The target was phage tail assembly chaperone G from Enterococcus.

Target sequence: MIELQLKLDGKKKIFKANKVNPKTMRNLIVFYEKFEKEEYSELEALDAMIMIAVDIFKNPLLDFDAILEGFDSFEEMMQALEQVMVQIQEIESDGKKSKTGKK

Starting antibody Fv, numbered sequentially along each chain: VH: EVQLQQPGPVLVKPGASVRMSCKASGYTFTSYYMNWVKQSHGKSLEWIGIILPNNGKTKYNQKFKGKATLTVDTSSSTAYMELNSLTSEDSAVYYCTRPPLLGIFKGSRDYWGQGTSVTVSS VL: DVVLTQTPLSLPVNIGDQASISCKSTKSLVNFYGLLLLDWYLQKPGQSPQLLIYLSKKRASGVPDRFSGSGSGTDFTLKISRVEAEDLGVYYCFQSLDDRTFGSGTKLEIK

Co-folded model of the target and the binder:
Amino acid sequence: MIELQLKLDGKKKIFKANKVNPKTMRNLIVFYEKFEKEEYSELEALDAMIMIAVDIFKNPLLDFDAILEGFDSFEEMMQALEQVMVQIQEIESDGKKSKTGKK
Amino acid sequence: EVQLQQPGPVLVKPGASVRMSCKASGYTFTSYYMNWVKQSHGKSLEWIGIILPNNGKTKYNQKFKGKATLTVDTSSSTAYMELNSLTSEDSAVYYCTRPPLLGIFKGSRDYWGQGTSVTVSS
Amino acid sequence: DVVLTQTPLSLPVNIGDQASISCKSTKSLVNFYGLLLLDWYLQKPGQSPQLLIYLSKKRASGVPDRFSGSGSGTDFTLKISRVEAEDLGVYYCFQSLDDRTFGSGTKLEIK
């Protein structure tokens, strides 16, 4: 389960996703390739991570601006976005180990 | 400041159970995985299992399935581990730890409790 | 399943020496996205372990640049360019690709 919590209209909202679609997988591969090559500025990496989150949850309430506005600090936003990336890695690991079909 | 507070040493009898706590502070508890790690005296570290507090889902090292049970109480930001059917082989220090992030914007950092020493007396 | 073998098990050094610690995995630690899921931890005497290196080569927050990690697939190395007294303790490699396992440990100690 991939999860992102933020404030929307002053209220806590939780967005959930069970799997990573092919578009998002492609964007992740591109992201990590550029990250390993140090081809991102910090702002470019932030924007890419926001778009990955938007693509994963596919919710009309969760857009680019909702993520930028949904946290009390820049540090909290960054930590939340990085945790989404870590949760994606956990689903990939579980899928390889489990034959239960975690989708 | 992120902190993981664990209780001090405990002494337990063989065959009993023990439940130890890990109280988290300084971050959003439900957004991060919590690991548990065993360190036997003079031995390497062993990963016990992991829990995501927002939904309580767990994954265990096969060696610890049936031995350890991980739970959380999100209202108190506290993770718990229960060890059952204790033997002398369970005597160890048990850590809770919050795993590292990717460190894309600044270096990633993990956080560890100070550990709870469990002694199973014979 | 994945076994991490560290060498040496004990590494006596003088302050100012270079130190090198090896970790070998029975299985490649490259994930689908090309990340090397091998970390290094240091446990100083009387302390909890702490992260030094993640993703094979990235330094954790606050870790001095005298620590460097490298590796490929199954073979990984941690180097300390100039050992300081605060570097003493036990070093563990750790993989998170397939379950989670620690290496056997390498004790860095003064001659």
């Amino acid at each position: 389960m991939i999860e992102l919590q933020l404030k929307l209209d002053g209220k806590k909202k939780i967005f959930k996703a069970n799997k990573v679609n092919p578009k998002t997988m492609r964007n992740l591969i591109v992201f990590y390739e550029k990250f390993e090559k140090e081809e991102y500025s910090e702002l470019e990496a932030l924007d890419a991570m926001i778009m990955i989150a938007v693509d994963i949850f596919k919710n009309p309430l969760l857009d680019f601006d909702a993520i930028l506005e949904g946290f009390d600090s820049f540090e909290e936003m960054m930590q939340a976005l990085e945790q989404v990336m870590v949760q994606i890695q956990e689903i990939e690991s579980d899928g390889k180990k489990s034959k239960t079909g975690k989708k | 400041e992120v902190q993981l507070q664990q209780p001090g040493p405990v002494l337990v009898k063989p065959g009993a159970s023990v439940r130890m706590s890990c109280k988290a502070s300084g971050y959003t508890f439900t957004s991060y995985y919590m690991n548990w790690v065993k360190q036997s005296h003079g031995k390497s570290l062993e990963w016990i299992g992991i829990i995501l507090p927002n939904n309580g889902k767990t994954k265990y090292n096969q060696k610890f399935k049936g031995k350890a049970t991980l739970t959380v109480d999100t209202s108190s930001s506290t993770a718990y581990m229960e060890l059952n059917s204790l033997t002398s082989e369970d005597s160890a220090v048990y850590y809770c730890t919050r795993p590292p992030l990717l460190g894309i914007f600044k270096g990633s950092r993990d956080y560890w409790g100070q550990g709870t020493s469990v002694t199973v007396s014979s | 399943d994945v076994v991490l073998t560290q060498t040496p098990l004990s590494l006596p050094v003088n302050i100012g020496d270079q130190a090198s610690i090896s970790c070998k995995s029975t299985k490649s630690l490259v994930n689908f996205y090309g990340l090397l899921l091998l970390d290094w931890y240091l446990q100083k005497p009387g302390q909890s372990p702490q992260l030094l290196i993640y993703l094979s080569k990235k330094r954790a927050s606050g870790v001095p640049d005298r620590f460097s990690g490298s590796g490929s697939g199954t073979d990984f190395t941690l180097k300390i360019s100039r050992v300081e007294a605060e570097d003493l303790g036990v070093y563990y490699c750790f993989q998170s690709l397939d379950d989670r396992t620690f290496g056997s440990g390498t004790k860095l100690e003064i001659k």

Every structure and every effect on binding here was predicted by computer, not measured.

## Trial 1: H:P100A/L:Y33R

Predicted affinity after H:P100A/L:Y33R fell sharply. (H: and L: mark the antibody's heavy and light chains; unprefixed residues are the target's.) L:Y33, in CDR-L1, had rested against L28, I29, Y32 and E92, while H:P100, in CDR-H3, had made no lasting contact. The variant could not be placed reliably on the target. Arginine may have suited that largely hydrophobic patch poorly, or losing proline may have loosened the loop.

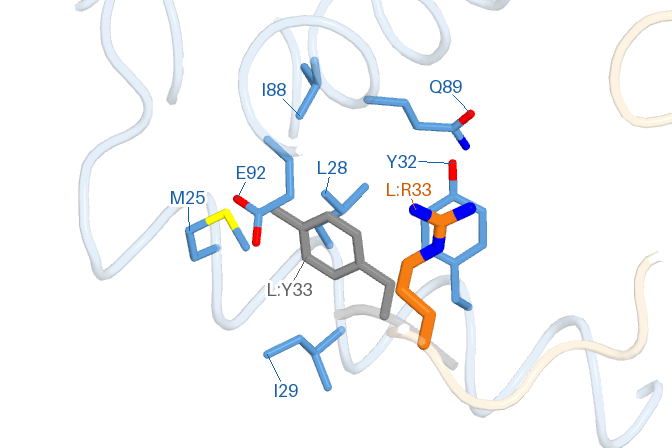
L:Y33R near target L28, I29, Y32 and E92, with the old side chain gray, the new one orange and the target's residues blue. Dashes in these pictures mark polar contacts in a single prediction; the description keeps to bonds found in a majority of the models.

## Trial 2: H:S31Y/H:I104V

In silico, the H:S31Y/H:I104V variant's affinity improved over the starting design, and both substitutions were carried forward. In CDR-H1, serine had only grazed Q83. Tyrosine reached E76 and A80, and a backbone hydrogen bond formed with Q83. In CDR-H3, the smaller valine gave up F31 but kept F35, M49 and the backbone hydrogen bond to E82. The extra surface covered by tyrosine was a plausible source of the gain, though neither change was tried alone.

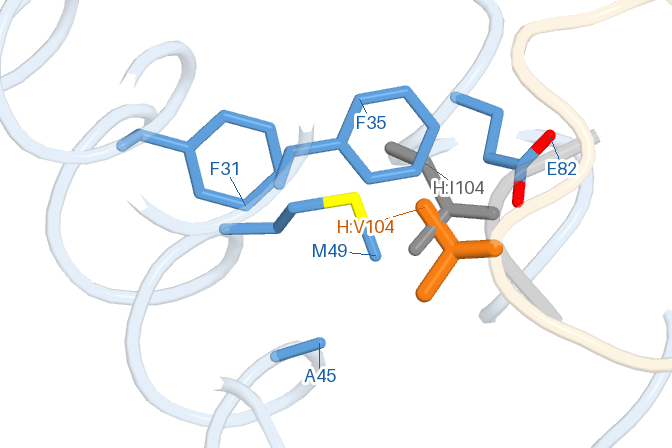
H:I104V beside target F31, F35, M49 and E82.

## Trial 3: H:I50Y/L:Y33D

The H:I50Y/L:Y33D variant was predicted to keep about the same affinity, and was not adopted. In CDR-H2, isoleucine had hardly reached E90, whereas tyrosine lay against it and made a hydrogen bond. Meanwhile, L:D33 surrendered L28, I29 and E92, stayed against Y32 and hydrogen-bonded to Q89. New polar contacts may have offset lost hydrophobic ones. So the ring at L:33 was dispensable, at least in this pairing.

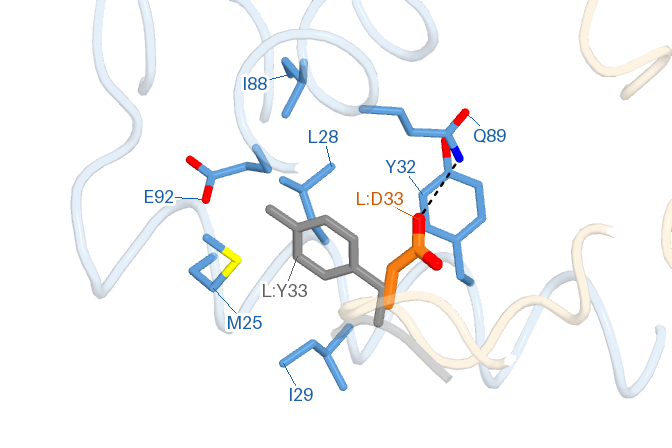
L:Y33D with target L28, I29, Y32, Q89 and E92.

## Trial 4: H:L102Y/L:N31L

Modelled affinity after H:L102Y/L:N31L was greatly reduced. H:L102, in CDR-H3, had nestled against Y32 and M85, its backbone hydrogen-bonded to E82. Tyrosine lost that hold and only brushed E82 and Q89. In CDR-L1, leucine met Q89 and E92, where asparagine had just skimmed Q89. The ring may have been too bulky for the leucine's place, although the light-chain change could also have cost something.

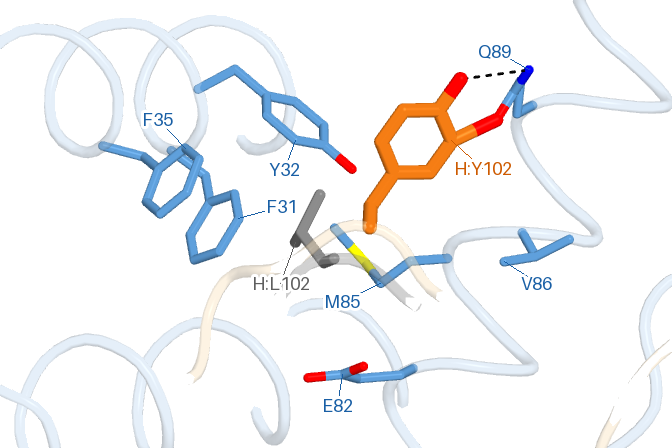
H:L102Y among target Y32, E82, M85 and Q89.

## Trial 5: L:L35M/L:K58I

The computed affinity of L:L35M/L:K58I dropped far below that of the best design so far. L:L35, in CDR-L1, had touched Y32 and E36, and L:K58, in CDR-L2, had lain against F35. Lysine's long hydrocarbon stem can cover an aromatic ring in a way that short, branched isoleucine may not. But no dependable complex emerged, so the contacts could not explain the loss.

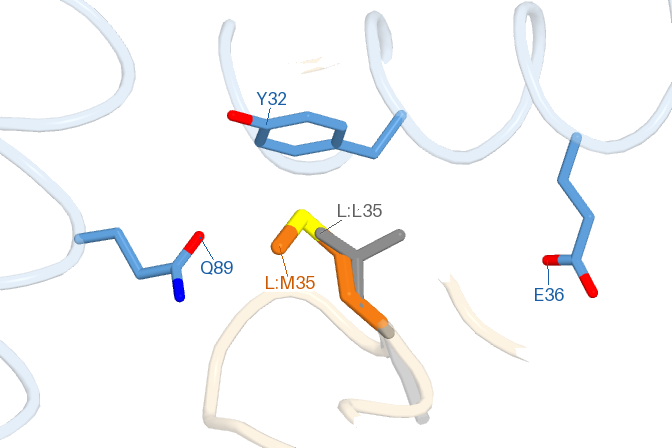
L:L35M near target Y32, E36 and Q89.

## Trial 6: L:N31Y

The L:N31Y variant was predicted to lose much of its affinity. Here was a substitution on its own, and locally it added contact: asparagine had skimmed Q89, while tyrosine pressed against both Q89 and Y32. Elsewhere, though, H:Y33 came away from Q87 and E90, and L:Y33 from L28. The larger side chain seemed to win its contacts by unsettling others.

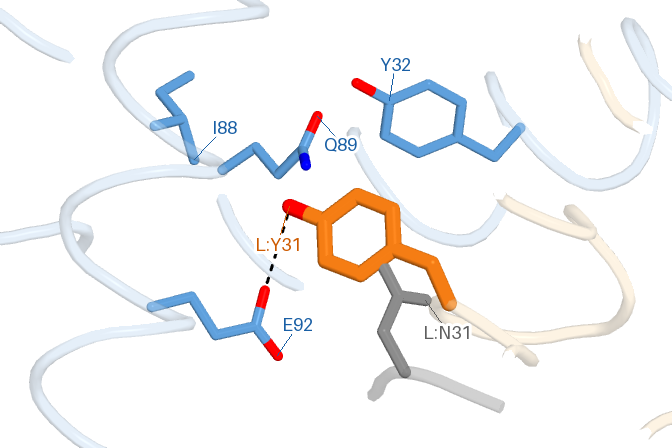
L:N31Y beside target Y32 and Q89.

## Trial 7: H:Y33R

Expected affinity after H:Y33R was much lower. This CDR-H1 tyrosine had stretched along a target helix, across Q83, V86, Q87 and E90. Arginine kept V86 and formed a salt bridge with E90, but let go of both glutamines, and H:L52 also lost Q87. A favorable charge pair apparently could not replace the broad face of the ring.

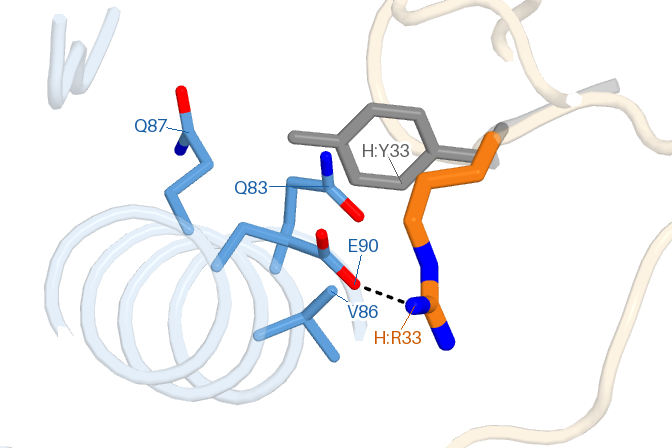
H:Y33R along target Q83, V86, Q87 and E90.

## Trial 8: H:Y31D/H:K57R

In silico, H:Y31D/H:K57R bound far more weakly than the best design so far, and its position on the target was uncertain. H:Y31 had covered E76 and A80, while H:K57, in CDR-H2, had only brushed M1. Aspartate removed the ring and would have put negative charge near E76. That looked the likelier problem, though the conservative swap to arginine could not be cleared.

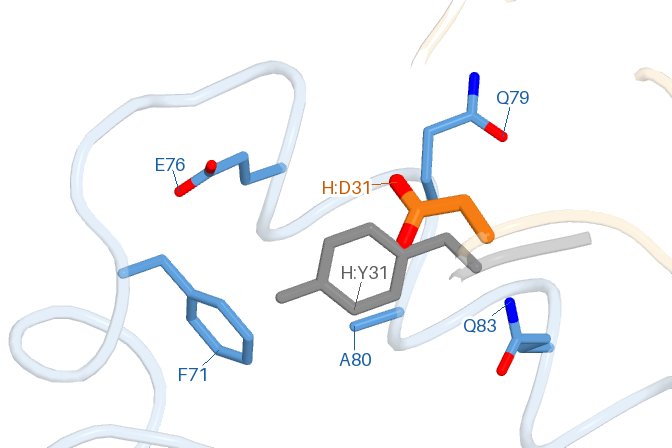
H:Y31D near target E76, Q79, A80 and Q83.

## Trial 9: H:L101F

The H:L101F variant suffered a large loss of predicted affinity. This CDR-H3 leucine had sat against Q79 and E82, right beside the stretch of backbone that hydrogen-bonded to E82. With phenylalanine, no convincing bound arrangement was found. Both side chains are hydrophobic, so size or shape probably mattered here.

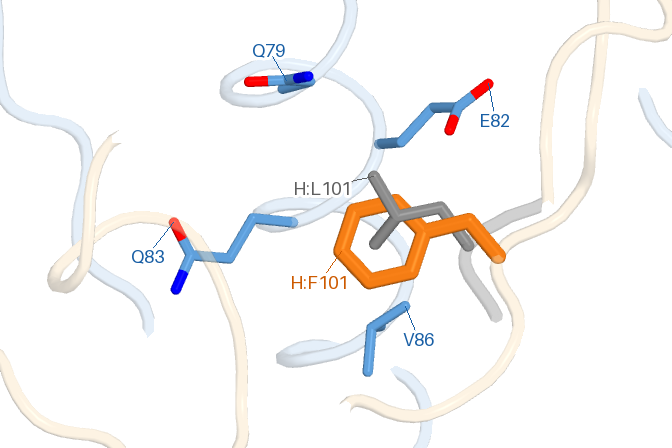
H:L101F beside target Q79, E82, Q83 and V86.

## Trial 10: H:F105Y/L:F32Q

Predicted affinity after H:F105Y/L:F32Q rose, and this became the best design so far. In CDR-H3, phenylalanine had contacted E42, L46, M49 and M78. Tyrosine kept M78 but lay against F74 and E75 instead, and its backbone hydrogen-bonded to E82. Its hydroxyl may have favored that more polar setting. In CDR-L1, glutamine held on to M25 and released I29, while neighboring L:Y33 also reached M25. Either substitution, or both, could have supplied the gain.

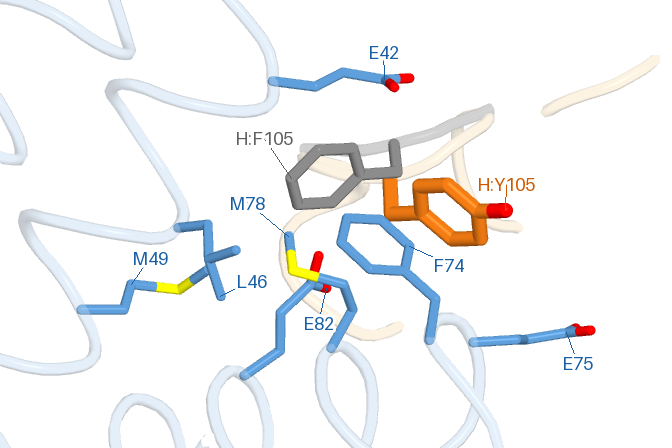
H:F105Y with target E42, L46, M49, F74, E75, M78 and E82.

## Trial 11: H:V104F/L:N31H

The modelled affinity of H:V104F/L:N31H declined relative to the best design so far. Phenylalanine kept valine's contacts with F35, M49 and E82, added F31 and A45, and lost M78. Histidine, replacing the lightly engaged asparagine, touched E92 and hydrogen-bonded to the backbone of Q89. These contacts did not explain the decline, although every larger residue tried at L:31 had now appeared in a design predicted to be weaker.

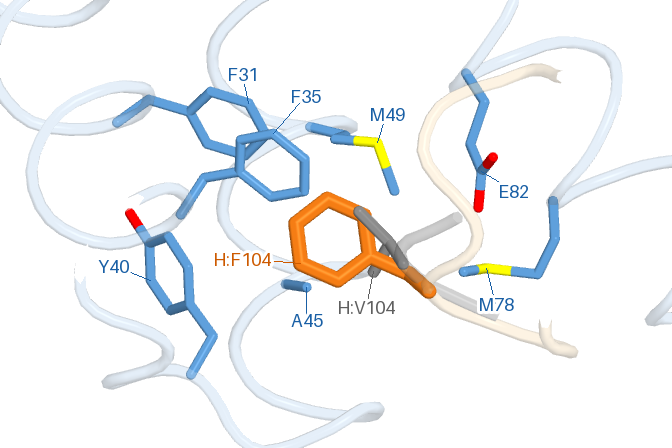
H:V104F among target F31, F35, A45, M49, M78 and E82.

## Trial 12: H:L102F/L:L35G

The H:L102F/L:L35G variant lost heavily in computed affinity, with no trustworthy placement on the target. By this point H:L102 sat among F31, Y32, F35 and M85, and L:L35 also leaned on Y32. A ring may again have crowded the first site, while glycine removed the side chain at the second. Both changes bore on Y32, and their effects could not be separated.

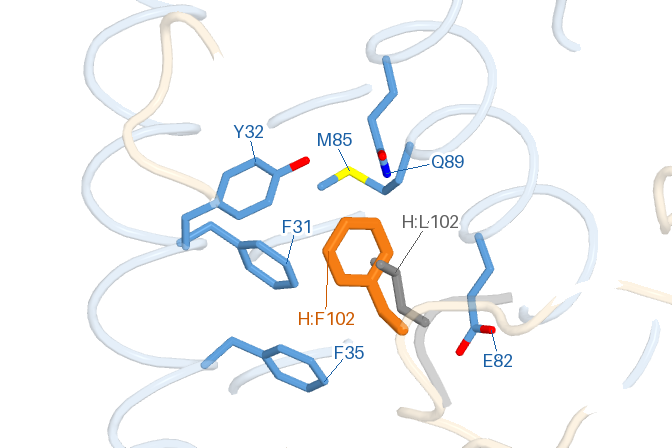
H:L102F among target F31, Y32, F35 and M85.

## Trial 13: H:Y33P/L:R100N

Affinity after H:Y33P/L:R100N was predicted to fall steeply. H:Y33 had spanned the helix from Q83 to E90, and L:R100, in CDR-L3, had formed a salt bridge with E90. Neither replacement stayed in contact, and the antibody settled differently on the target. Removing the ring and the positive charge together probably left this stretch of helix poorly held.

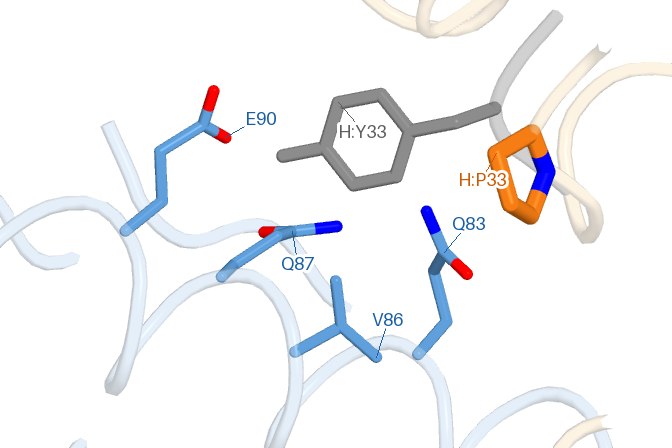
H:Y33P near target Q83, V86, Q87 and E90.

## Trial 14: L:Q32Y/L:G34N

In silico, the affinity of L:Q32Y/L:G34N was on par with the best design so far, which stayed in place. Within CDR-L1, tyrosine traded glutamine's contact with M25 for one with E92. Glycine had grazed E36, and asparagine found no regular partner. With phenylalanine, glutamine and tyrosine all accommodated, L:32 looked fairly permissive.

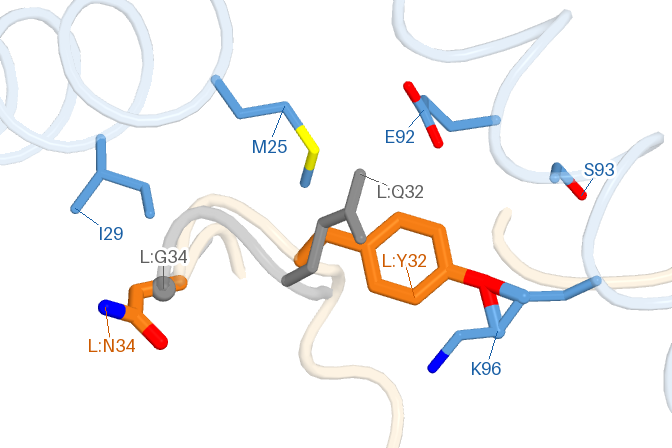
L:Q32Y/L:G34N near target M25, I29 and E92.

## Trial 15: H:L52Q/H:L102R

The H:L52Q/H:L102R variant was predicted to lose affinity. In CDR-H2, leucine had rested on Q87, and glutamine did not keep that contact. H:R102 left the leucine's hydrophobic cluster, lost the backbone bond to E82 and merely skimmed Y32 and V86, as the antibody moved on the target. Like the aromatic replacements, arginine may have been too large, with a charge to accommodate as well. Each replacement of H:L102 came with a second substitution, however, so this remained an inference.

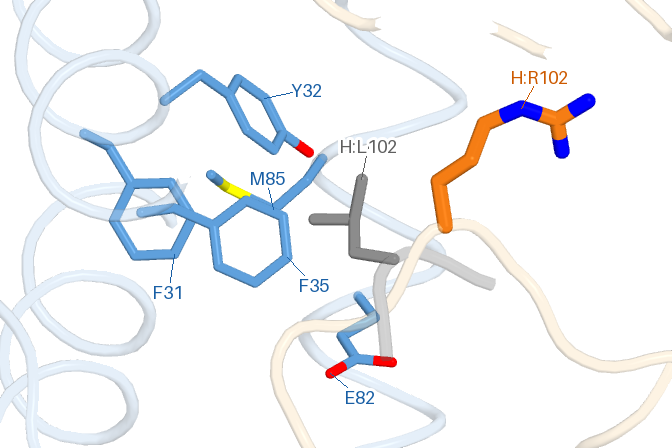
H:L102R near target F31, Y32, F35, E82 and M85.

## Trial 16: H:S108D

Computed affinity after H:S108D improved, and the substitution was kept. Neither serine nor aspartate at this CDR-H3 position maintained contact with the target. The differences lay elsewhere: the backbone of H:T30 hydrogen-bonded to Q83, H:Y31 reached Q79, and H:L52 met Q83 as H:Y33 left it. Aspartate may have influenced how the loops sat, but direct contacts offered no explanation.

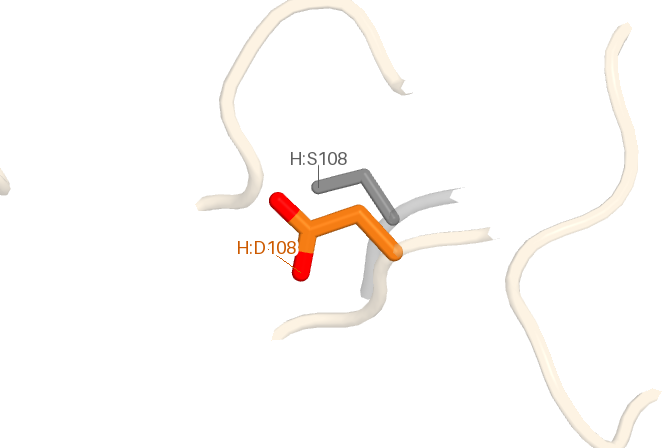
H:S108D, with no target residue close enough to be drawn.

## Trial 17: H:Y32M

The expected affinity of H:Y32M fell far short of the best design so far. This CDR-H1 tyrosine had both lain against Q79 and hydrogen-bonded to it. Methionine did neither and only brushed Q83. The contacts just gained by H:T30, H:Y31 and H:L52 disappeared too, suggesting that the tyrosine helped position its neighbors.

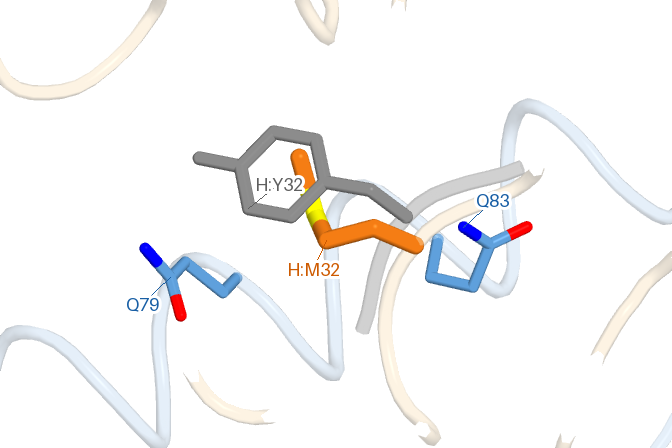
H:Y32M beside target Q79 and Q83.

## What the predictions favored

The best design overall came from trial 16. It carried H:S31Y/H:I104V/H:F105Y/H:S108D/L:F32Q, had a confidently modelled interface, and was predicted to bind far better than the starting antibody.

Final sequences: VH: EVQLQQPGPVLVKPGASVRMSCKASGYTFTYYYMNWVKQSHGKSLEWIGIILPNNGKTKYNQKFKGKATLTVDTSSSTAYMELNSLTSEDSAVYYCTRPPLLGVYKGDRDYWGQGTSVTVSS VL: DVVLTQTPLSLPVNIGDQASISCKSTKSLVNQYGLLLLDWYLQKPGQSPQLLIYLSKKRASGVPDRFSGSGSGTDFTLKISRVEAEDLGVYYCFQSLDDRTFGSGTKLEIK

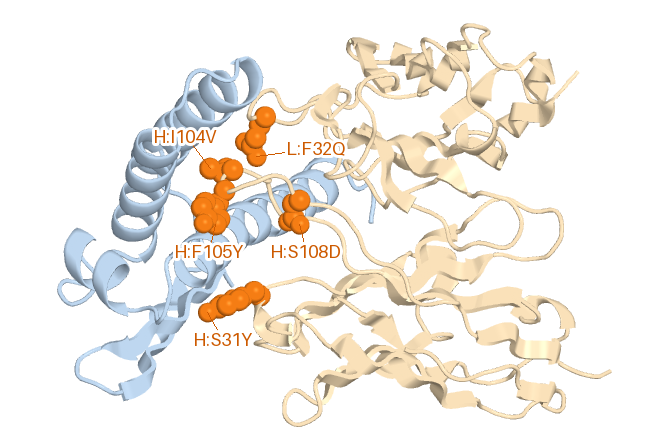
The whole final complex, with the target pale blue, the binder pale orange and the side chains that differ from the start shown as orange spheres.

So what did this target want? The predictions favored aliphatic side chains of modest size in CDR-H3: leucine at H:101 against Q79, E82 and Q83, leucine at H:102 against F31, Y32 and M85, and valine at H:104 against F35, M49 and M78. Tyrosine at H:105 covered F74, E75 and M78, and the backbone from H:102 to H:105 hydrogen-bonded to E82. Aspartate at H:108 helped without touching the target.

Along the helical surface from E76 to E90, the models favored tyrosines at H:31, H:32 and H:33, with the clearest evidence for the last two. The best design also met acidic E90 and D94 with the positive charges of L:R100 and H:K59, and kept L:L35 against Y32 and L:K58 against F35. Positions L:32 and L:33 allowed some variation.

The predictions argued against trading away the CDR-H1 rings, even for a salt bridge, and against extra bulk at H:101 and L:31. More tentatively, since those substitutions came in pairs, they also disfavored larger side chains at H:102 and H:104.